# Nanobody substitutions at a strand edge of a DUF7352 protein

The target is a DUF7352 domain-containing protein from Oceanospirillales, possibly one domain of it: MKTIHKYPLQEGINTLTLKQGFRIVRSEYLLIEKAVYLWIEEPLAVATPECSCQFKVVKTGEPIPENYVYLDTALDTLGPEAYHVYQLPAQEKQYQLSEVLQPPRKINQAALALLRQY

The starting binder is a 126-residue nanobody: QVQLQESGGGLVAAGGSLRLSCAASGNISSFDSMGWYRQAPGKERELVASINRRGIISYADSVKGRFTISRDNAKNTVYLAMASLKPEDTAVYYCAAALPRGGLAYNYGEEDYDYWGQGTQVTVSS

The two are predicted to dock like this:
Amino acid sequence: MKTIHKYPLQEGINTLTLKQGFRIVRSEYLLIEKAVYLWIEEPLAVATPECSCQFKVVKTGEPIPENYVYLDTALDTLGPEAYHVYQLPAQEKQYQLSEVLQPPRKINQAALALLRQY
Amino acid sequence: QVQLQESGGGLVAAGGSLRLSCAASGNISSFDSMGWYRQAPGKERELVASINRRGIISYADSVKGRFTISRDNAKNTVYLAMASLKPEDTAVYYCAAALPRGGLAYNYGEEDYDYWGQGTQVTVSS
């Protein structure tokens, strides 16, 4: 059995704790709330493992690391602003990620996983 | 009808390397997540590594830094490069693939994988 939850996002990096097997349904800018929201479908079973997931909200023209994955764009229907939602790579909790201010360009595929502490 | 065929398993000494391959009979660009699971005797099957069509990779903690998953859509193949092998890596390794679930993104658990290979034995001797 599943349900859909609504999560507010602030501009910048957001960390959500979600049940494994979640599905991101859509994003929208809610005028009354003045924030971007994600609607996320999640399992209701209490024993379902959880994961920590990160999303970044950026405005048009802001720089985006190449390893972030585009999800959706939420438009402010009253103004010109567009808020772009990106998903960050899994497992951003390792010291090597925080130590590397900018990953070296020669770090190959799966380099983030290799740079994480074992 | 989709079929997954593992290859590259076998016997290797501790500290050695192996490369597993999983060839799909269908176009693997139609799958979202592909991955490797393993099951040692008397243990539950566990995720080793996964990669989705957008290139997001996940590894089990026990294999980080030693194993590398990759996906070649042109060859309809997913790979697992295994280095610095340990006796505890001994298991049957299964390739798995999951169809897209819709929405902007989906987080796949073991029960969400639609297709499974027959498995290939990896044995690491001390």
């Amino acid at each position: 059995m599943k349900t859909i939850h609504k999560y507010p996002l602030q501009e910048g990096i957001n960390t959500l704790t979600l049940k494994q097997g979640f599905r991101i349904v859509r994003s929208e800018y809610l005028l009354i709330e003045k924030a971007v929201y994600l609607w996320i479908e999640e399992p209701l079973a209490v024993a379902t493992p959880e994961c920590s997931c990160q999303f970044k909200v950026v405005k048009t023209g802001e720089p985006i690391p190449e390893n972030y994955v585009y999800l959706d764009t939420a438009l402010d229907t009253l103004g010109p602003e567009a808020y772009h939602v990106y998903q960050l790579p899994a497992q951003e909790k390792q010291y090597q990620l925080s130590e590397v201010l900018q990953p070296p360009r020669k770090i190959n595929q799966a380099a983030l996983a290799l740079l994480r502490q074992y | 009808q989709v079929q997954l065929q593992e290859s590259g398993g076998g016997l290797v000494a501790a500290g050695g390397s192996l490369r597993l391959s999983c060839a799909a009979s269908g176009n693997i660009s139609s799958f979202d997540s592909m991955g490797w699971y393993r099951q040692a005797p008397g243990k539950e099957r566990e995720l080793v590594a996964s990669i989705n069509r957008r290139g997001i990779i996940s590894y089990a903690d026990s294999v980080k830094g030693r194993f590398t998953i990759s996906r070649d859509n042109a060859k309809n193949t997913v790979y697992l490069a295994m280095a610095s092998l340990k006796p505890e890596d001994t298991a049957v390794y299964y390739c798995a693939a999951a169809l897209p679930r819709g929405g902007l993104a989906y987080n796949y658990g073991e029960e969400d994988y639609d297709y499974w290979g027959q498995g290939t034995q990896v044995t690491v001797s001390s």

Numbering runs sequentially along each chain, with no antibody scheme. The site consists mostly of strands and covers target residues Q20 to S27, V69 to D72 and Q87 to K93. In the binder's CDR3 loop, L104, A105 and N107 pair their backbones with target G21, F22 and I24, much as a strand joins a sheet, while L104 and Y106 supply side-chain packing. From CDR2, R54 and I56 rest on target V69.

All structures and effects on binding here come from structure prediction, so they are presumably reasonable guesses, but none is a measurement. Each round modifies the baseline, the best design so far.

## Round 1: I57F and Y108D

Predicted affinity decreases with I57F and Y108D. In the baseline, binder I57 only grazes target A90, and Y108 grazes target Q20. The variant cannot be placed reliably, and such light contacts do not explain the loss.

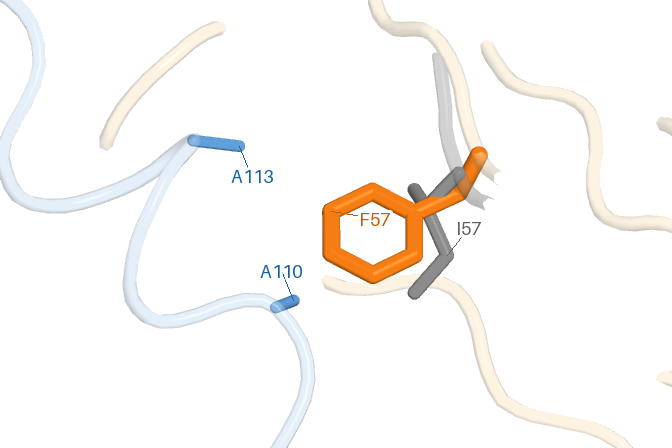
I57F laid onto the baseline pose, with the old side chain gray, the new one orange and target A110 and A113 blue. Here and below, any dashes link polar atoms that lie close in one sampled model; the discussion ignores those that don't recur across predictions.

## Round 2: R54N, G109Q and D112Y

R54N, G109Q and D112Y are predicted to weaken binding greatly. Binder R54 lies against target V69, while G109 and D112 skim target Q20 and G21, respectively. Asparagine may be too short to replace arginine's long aliphatic stem against valine, but there is no dependable pose to check this against.

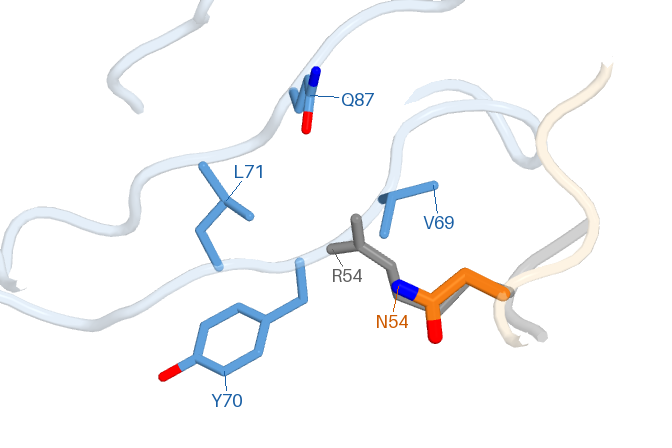
R54N superposed on the baseline, with target V69, Y70, L71 and Q87.

## Round 3: R54M, G103S and Y106I

The combination of R54M, G103S and Y106I underperforms badly in silico, and its placement is uncertain. In the baseline, the ring of binder Y106 covers target G21, F22 and R23, a surface that branched isoleucine may fit poorly. The changes at R54, on target V69, and G103, near target R23 to V25, could matter as much.

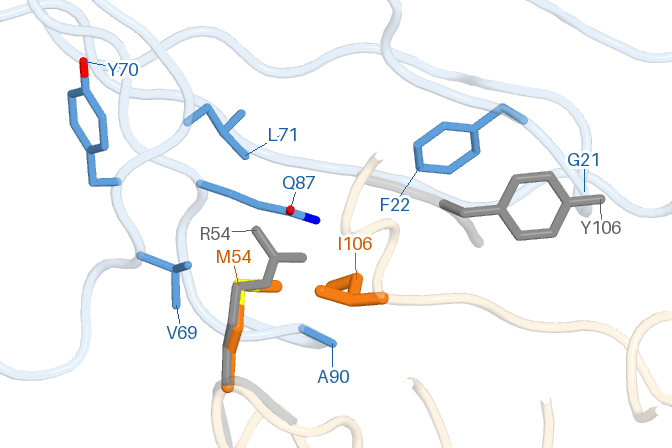
R54M and Y106I on the baseline pose, with target G21, F22, V69 and Y70.

## Round 4: I57M and L104G

I57M with L104G is predicted to be damaging, so the starting design remains the baseline. Binder L104 forms a backbone hydrogen bond with target I24 and nestles among I24, V25, R26, L71 and D72. The variant has no clear pose, plausibly because glycine gives up that hydrophobic packing, although I57M may contribute.

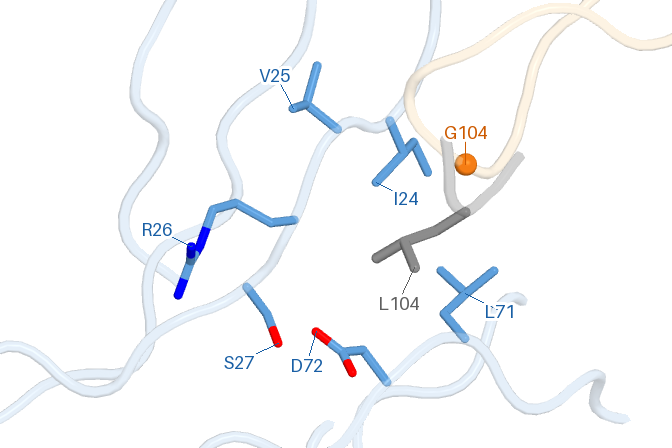
L104G overlaid on the baseline, with target I24 to S27, L71 and D72.

## Round 5: I56L and Y106F

Predicted affinity increases sharply with I56L and Y106F, and both enter the baseline. The pose shifts, yet the partners stay the same: binder L56 meets target V69 and Q87, and F106 covers target G21, F22 and R23.

The tyrosine hydroxyl therefore looks dispensable, and leucine, which branches farther from the backbone than isoleucine, may settle better against the target. The contacts alone do not account for so large a gain or show which substitution brings it.

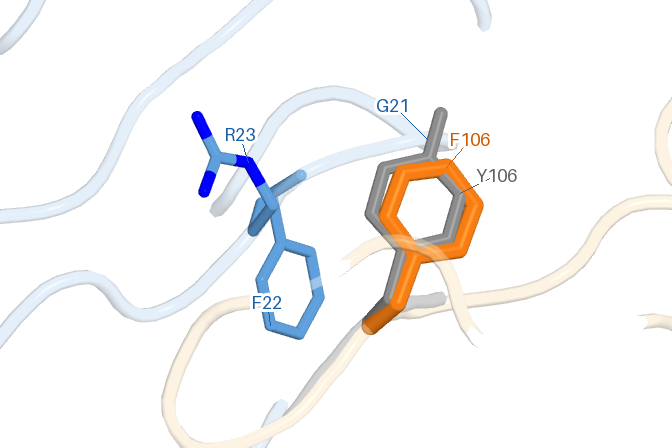
Y106F with target G21, F22 and R23.

## Round 6: L56I and A105L

L56I and A105L are predicted to weaken binding severely, and no reliable pose emerges. Binder A105 sits against target I24 and bonds to its backbone, so a bulkier leucine could push the paired chains apart. L56I also reverses part of the previous round.

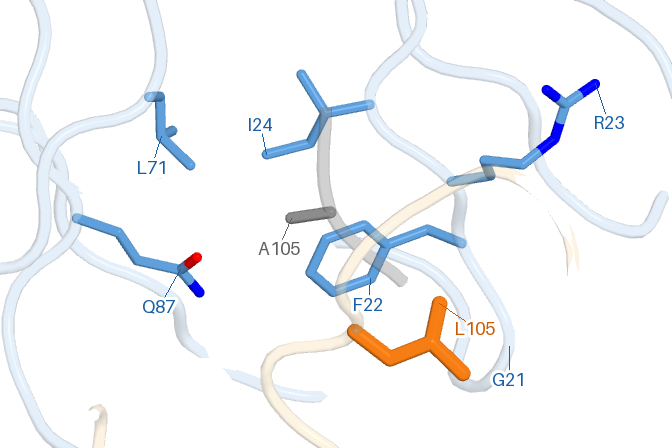
A105L on the baseline pose, with target G21 to I24, L71 and Q87.

## Round 7: A105G, N107G and E111T

The variant carrying A105G, N107G and E111T outperforms in silico and becomes the baseline. Binder position 105 gives up its packing on target I24, and position 107 loses its packing on target Q20 to F22 along with a side-chain hydrogen bond to G21. Both glycines keep the backbone pairing. T111 loses the faint contact that E111 has with target Q20.

As the pose shifts, binder L56 reaches target P89, and I57 gains a backbone hydrogen bond with target A90. One reading is that trimming CDR3 lets the nanobody settle so that CDR2 engages more fully.

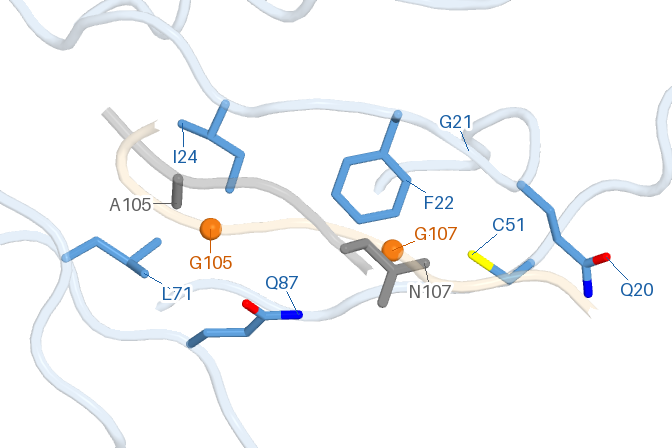
N107G and A105G with target Q20, G21, F22 and I24.

## Round 8: I28T, L56I and G107F

With I28T, L56I and G107F, predicted affinity decreases steeply. In a shifted pose, binder F107 keeps the backbone pairing and adds packing against target Q20, F22 and C51, whereas I56 loses target P89. Position 28, in CDR1, makes no lasting contact before or after. Added packing is thus no guarantee of improvement, and the new ring may disturb how the rest of the binder sits.

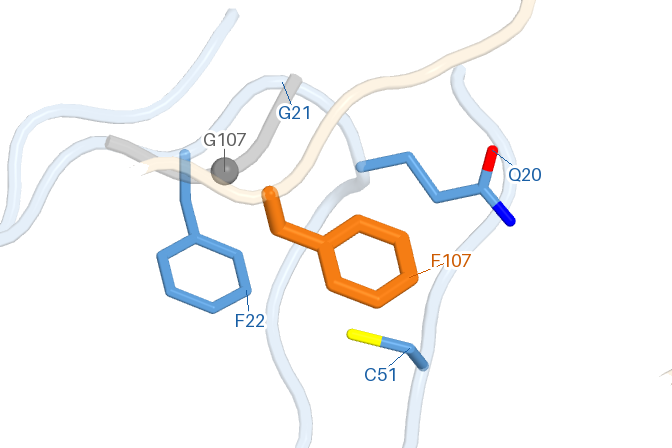
G107F with target Q20, G21, F22 and C51.

## Round 9: G109I and D112N

G109I and D112N are predicted to be highly damaging. Both original residues only brush target Q20 and G21, and the variant's position is unresolved, so contacts offer little explanation. Glycine may allow a loop conformation that isoleucine resists.

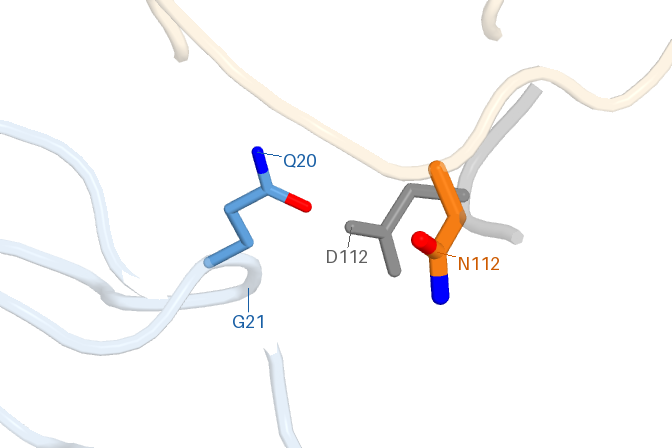
D112N superposed on the baseline, with target Q20 and G21.

## Round 10: G55R and G109D

A large decrease in predicted affinity follows G55R and G109D. Binder G55 lightly touches target V69, and G109 skims target Q20 and G21. No trustworthy pose remains. Both substitutions replace glycine with a charged residue, so loop strain and charge are both possible causes.

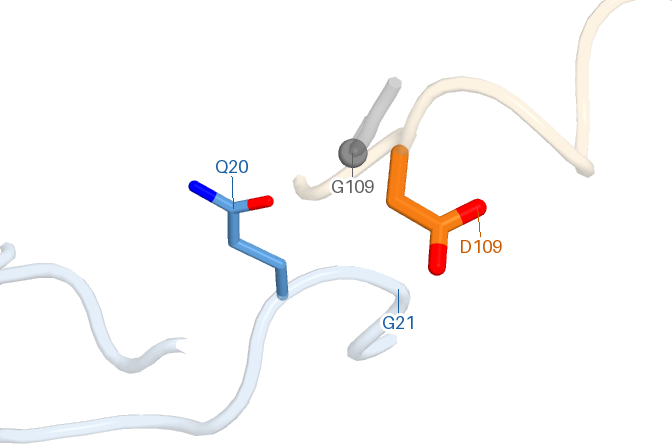
G109D with target Q20 and G21.

## Round 11: R101K and E110F

The R101K and E110F variant underperforms by a wide margin in silico and has no settled placement. In the baseline, binder R101 hydrogen-bonds to target R23 through its own backbone, which lysine could also do, and E110 hardly meets target Q20. These contacts leave the result unexplained.

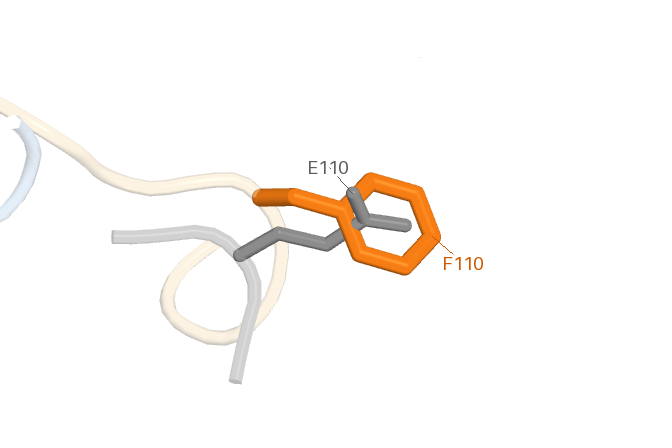
E110F, with no target residue near enough to draw.

## Round 12: Y59V, L104A and G109A

Y59V, L104A and G109A together are predicted to weaken binding markedly. Alanine probably cannot fill the space binder L104 occupies against target I24, V25, R26 and D72, echoing round 4. The pose is uncertain, however, and the variant also loses G109 and the Y59 ring, a residue that grazes target A90 and Q91.

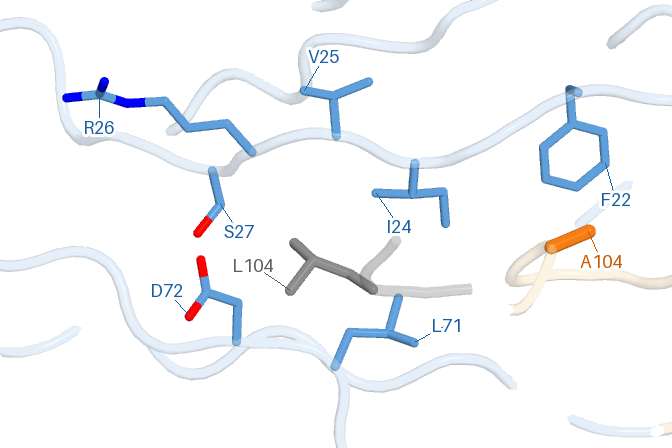
L104A overlaid on the baseline, with target I24, V25, R26 and D72.

## Round 13: R54L, L56F and L104Y

Predicted affinity falls far below the baseline with R54L, L56F and L104Y, and no convincing pose is found. By now binder R54 both lies on target V69 and hydrogen-bonds to the Y70 backbone, a bond that a leucine side chain cannot make. Aromatic rings at binder 56 and 104 may also be too large for spaces that suit leucine.

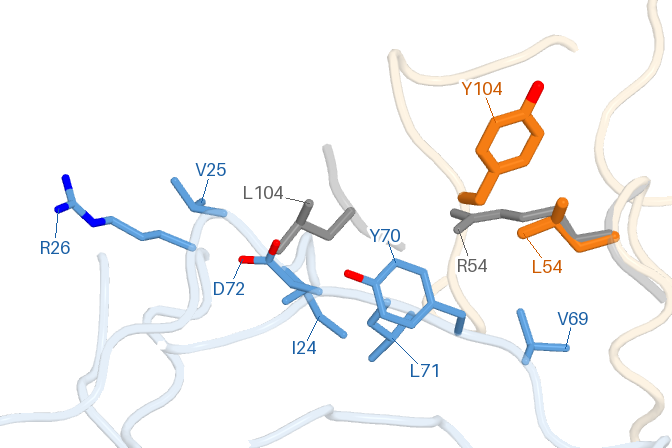
L104Y and R54L on the baseline pose, with target I24 to R26 and V69 to D72.

## Round 14: L56I, F106L and G107F

L56I, F106L and G107F are predicted to be very damaging. Two of them recur from round 8, where a pose survives, but here the placement becomes unreliable. This suggests that the flat ring of binder F106 helps hold CDR3 on target G21 to R23, though the two variants also differ at position 28.

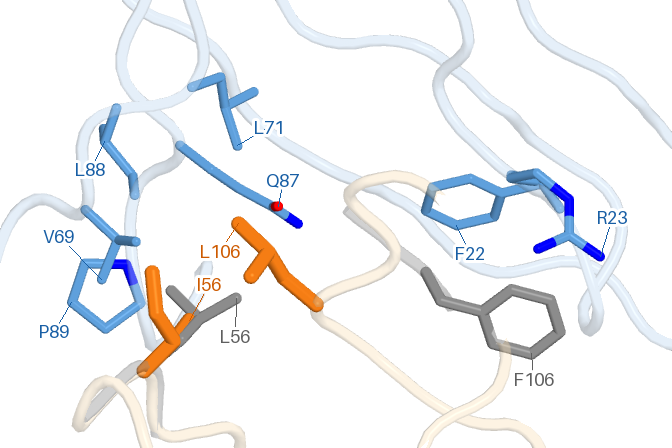
F106L and L56I superposed on the baseline, with target F22, R23, V69, Q87 and P89.

## Round 15: R53S and Y59N

R53S and Y59N are predicted to strengthen binding, and both are carried forward. The pose shifts, and binder N59 forms a backbone hydrogen bond with target A90, which Y59 only grazes. Because this bond joins main chains, the smaller side chain presumably helps by allowing a closer approach. Position 53 has no steady contact either way, but could act indirectly.

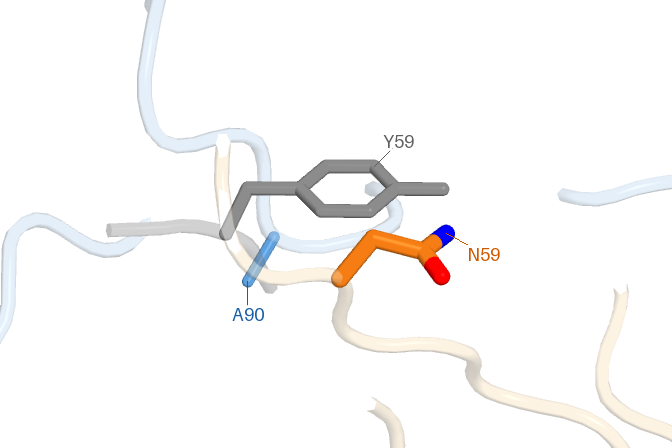
Y59N with target A90.

## Round 16: L104W and G107L

With L104W and G107L, the design heavily underperforms the new baseline in silico and cannot be positioned with confidence. Tryptophan may overfill the leucine site at target I24, V25, R26 and D72. Leucine at binder 107 also returns bulk to the backbone pairing with target G21 and F22.

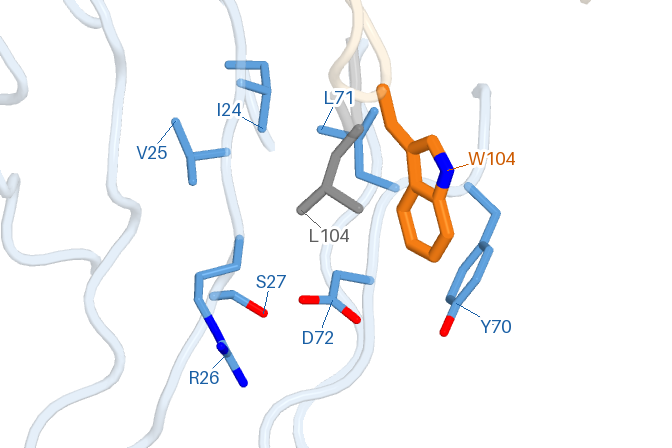
L104W with target I24 to S27 and Y70 to D72.

## Round 17: L56I, N59Y and L104R

L56I, N59Y and L104R greatly decrease predicted affinity, leaving the pose undefined. Arginine brings a long, charged side chain to the leucine site, and nearby target D72 apparently does not compensate, perhaps because target R26 is also close. The two reversions may disturb binder 56 on target V69, Q87 and L88, and the bond from binder 59 to target A90.

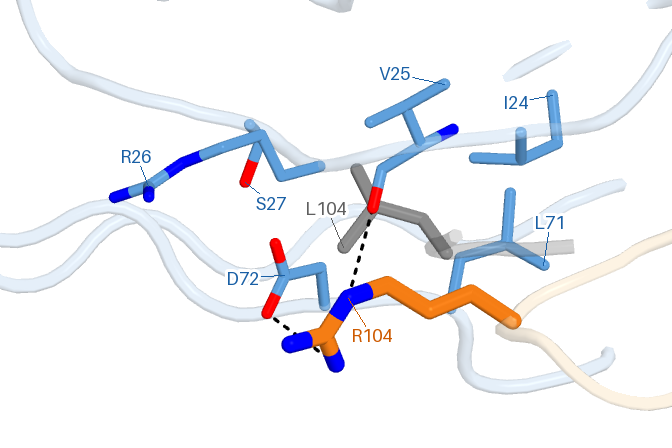
L104R with target I24 to S27, L71 and D72.

## The final design

The best design is the round 15 baseline: QVQLQESGGGLVAAGGSLRLSCAASGNISSFDSMGWYRQAPGKERELVASINSRGLISNADSVKGRFTISRDNAKNTVYLAMASLKPEDTAVYYCAAALPRGGLGFGYGETDYDYWGQGTQVTVSS

It carries R53S, I56L, Y59N, A105G, Y106F, N107G and E111T, and far outperforms the start in silico. Its interface is confidently predicted and extends into the framework, where binder D61 rests against target E92 and K93, and K64 hydrogen-bonds to target Q91.

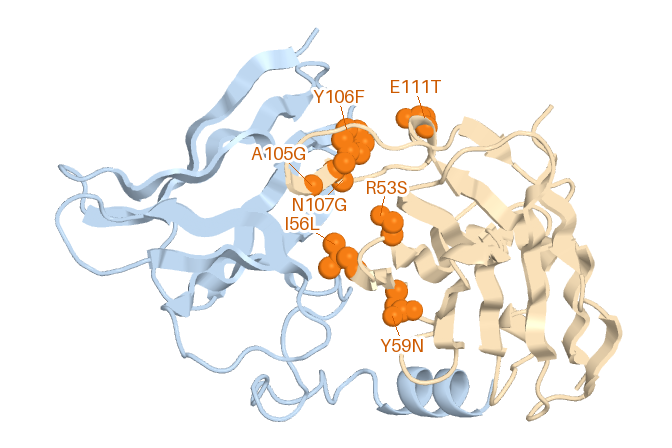
The final complex, with the target pale blue, the binder pale orange and side chains that differ from the start as orange spheres.

## What this target wants from a binder

The predictions favor backbone pairing in two places: binder 104, 105 and 107 along target G21, F22 and I24, and binder 57 and 59 at target A90. Smaller side chains seem to suit this pairing at 105 and 107, both glycine, and at 59, asparagine.

For packing, they favor leucine at binder 104 against target I24 to R26 and D72, phenylalanine at 106 over target G21 to R23, and leucine at 56 against target V69, Q87 and L88. Arginine at 54 offers both a stem for target V69 and a hydrogen bond to the Y70 backbone.

The predictions disfavor designs that shrink, enlarge or charge L104, put bulky residues at 105 or 107, remove the ring at 106, or replace R54, L56 or G109. Every round changes several residues, so these preferences are inferred from combinations, with the broadest support for keeping leucine at 104.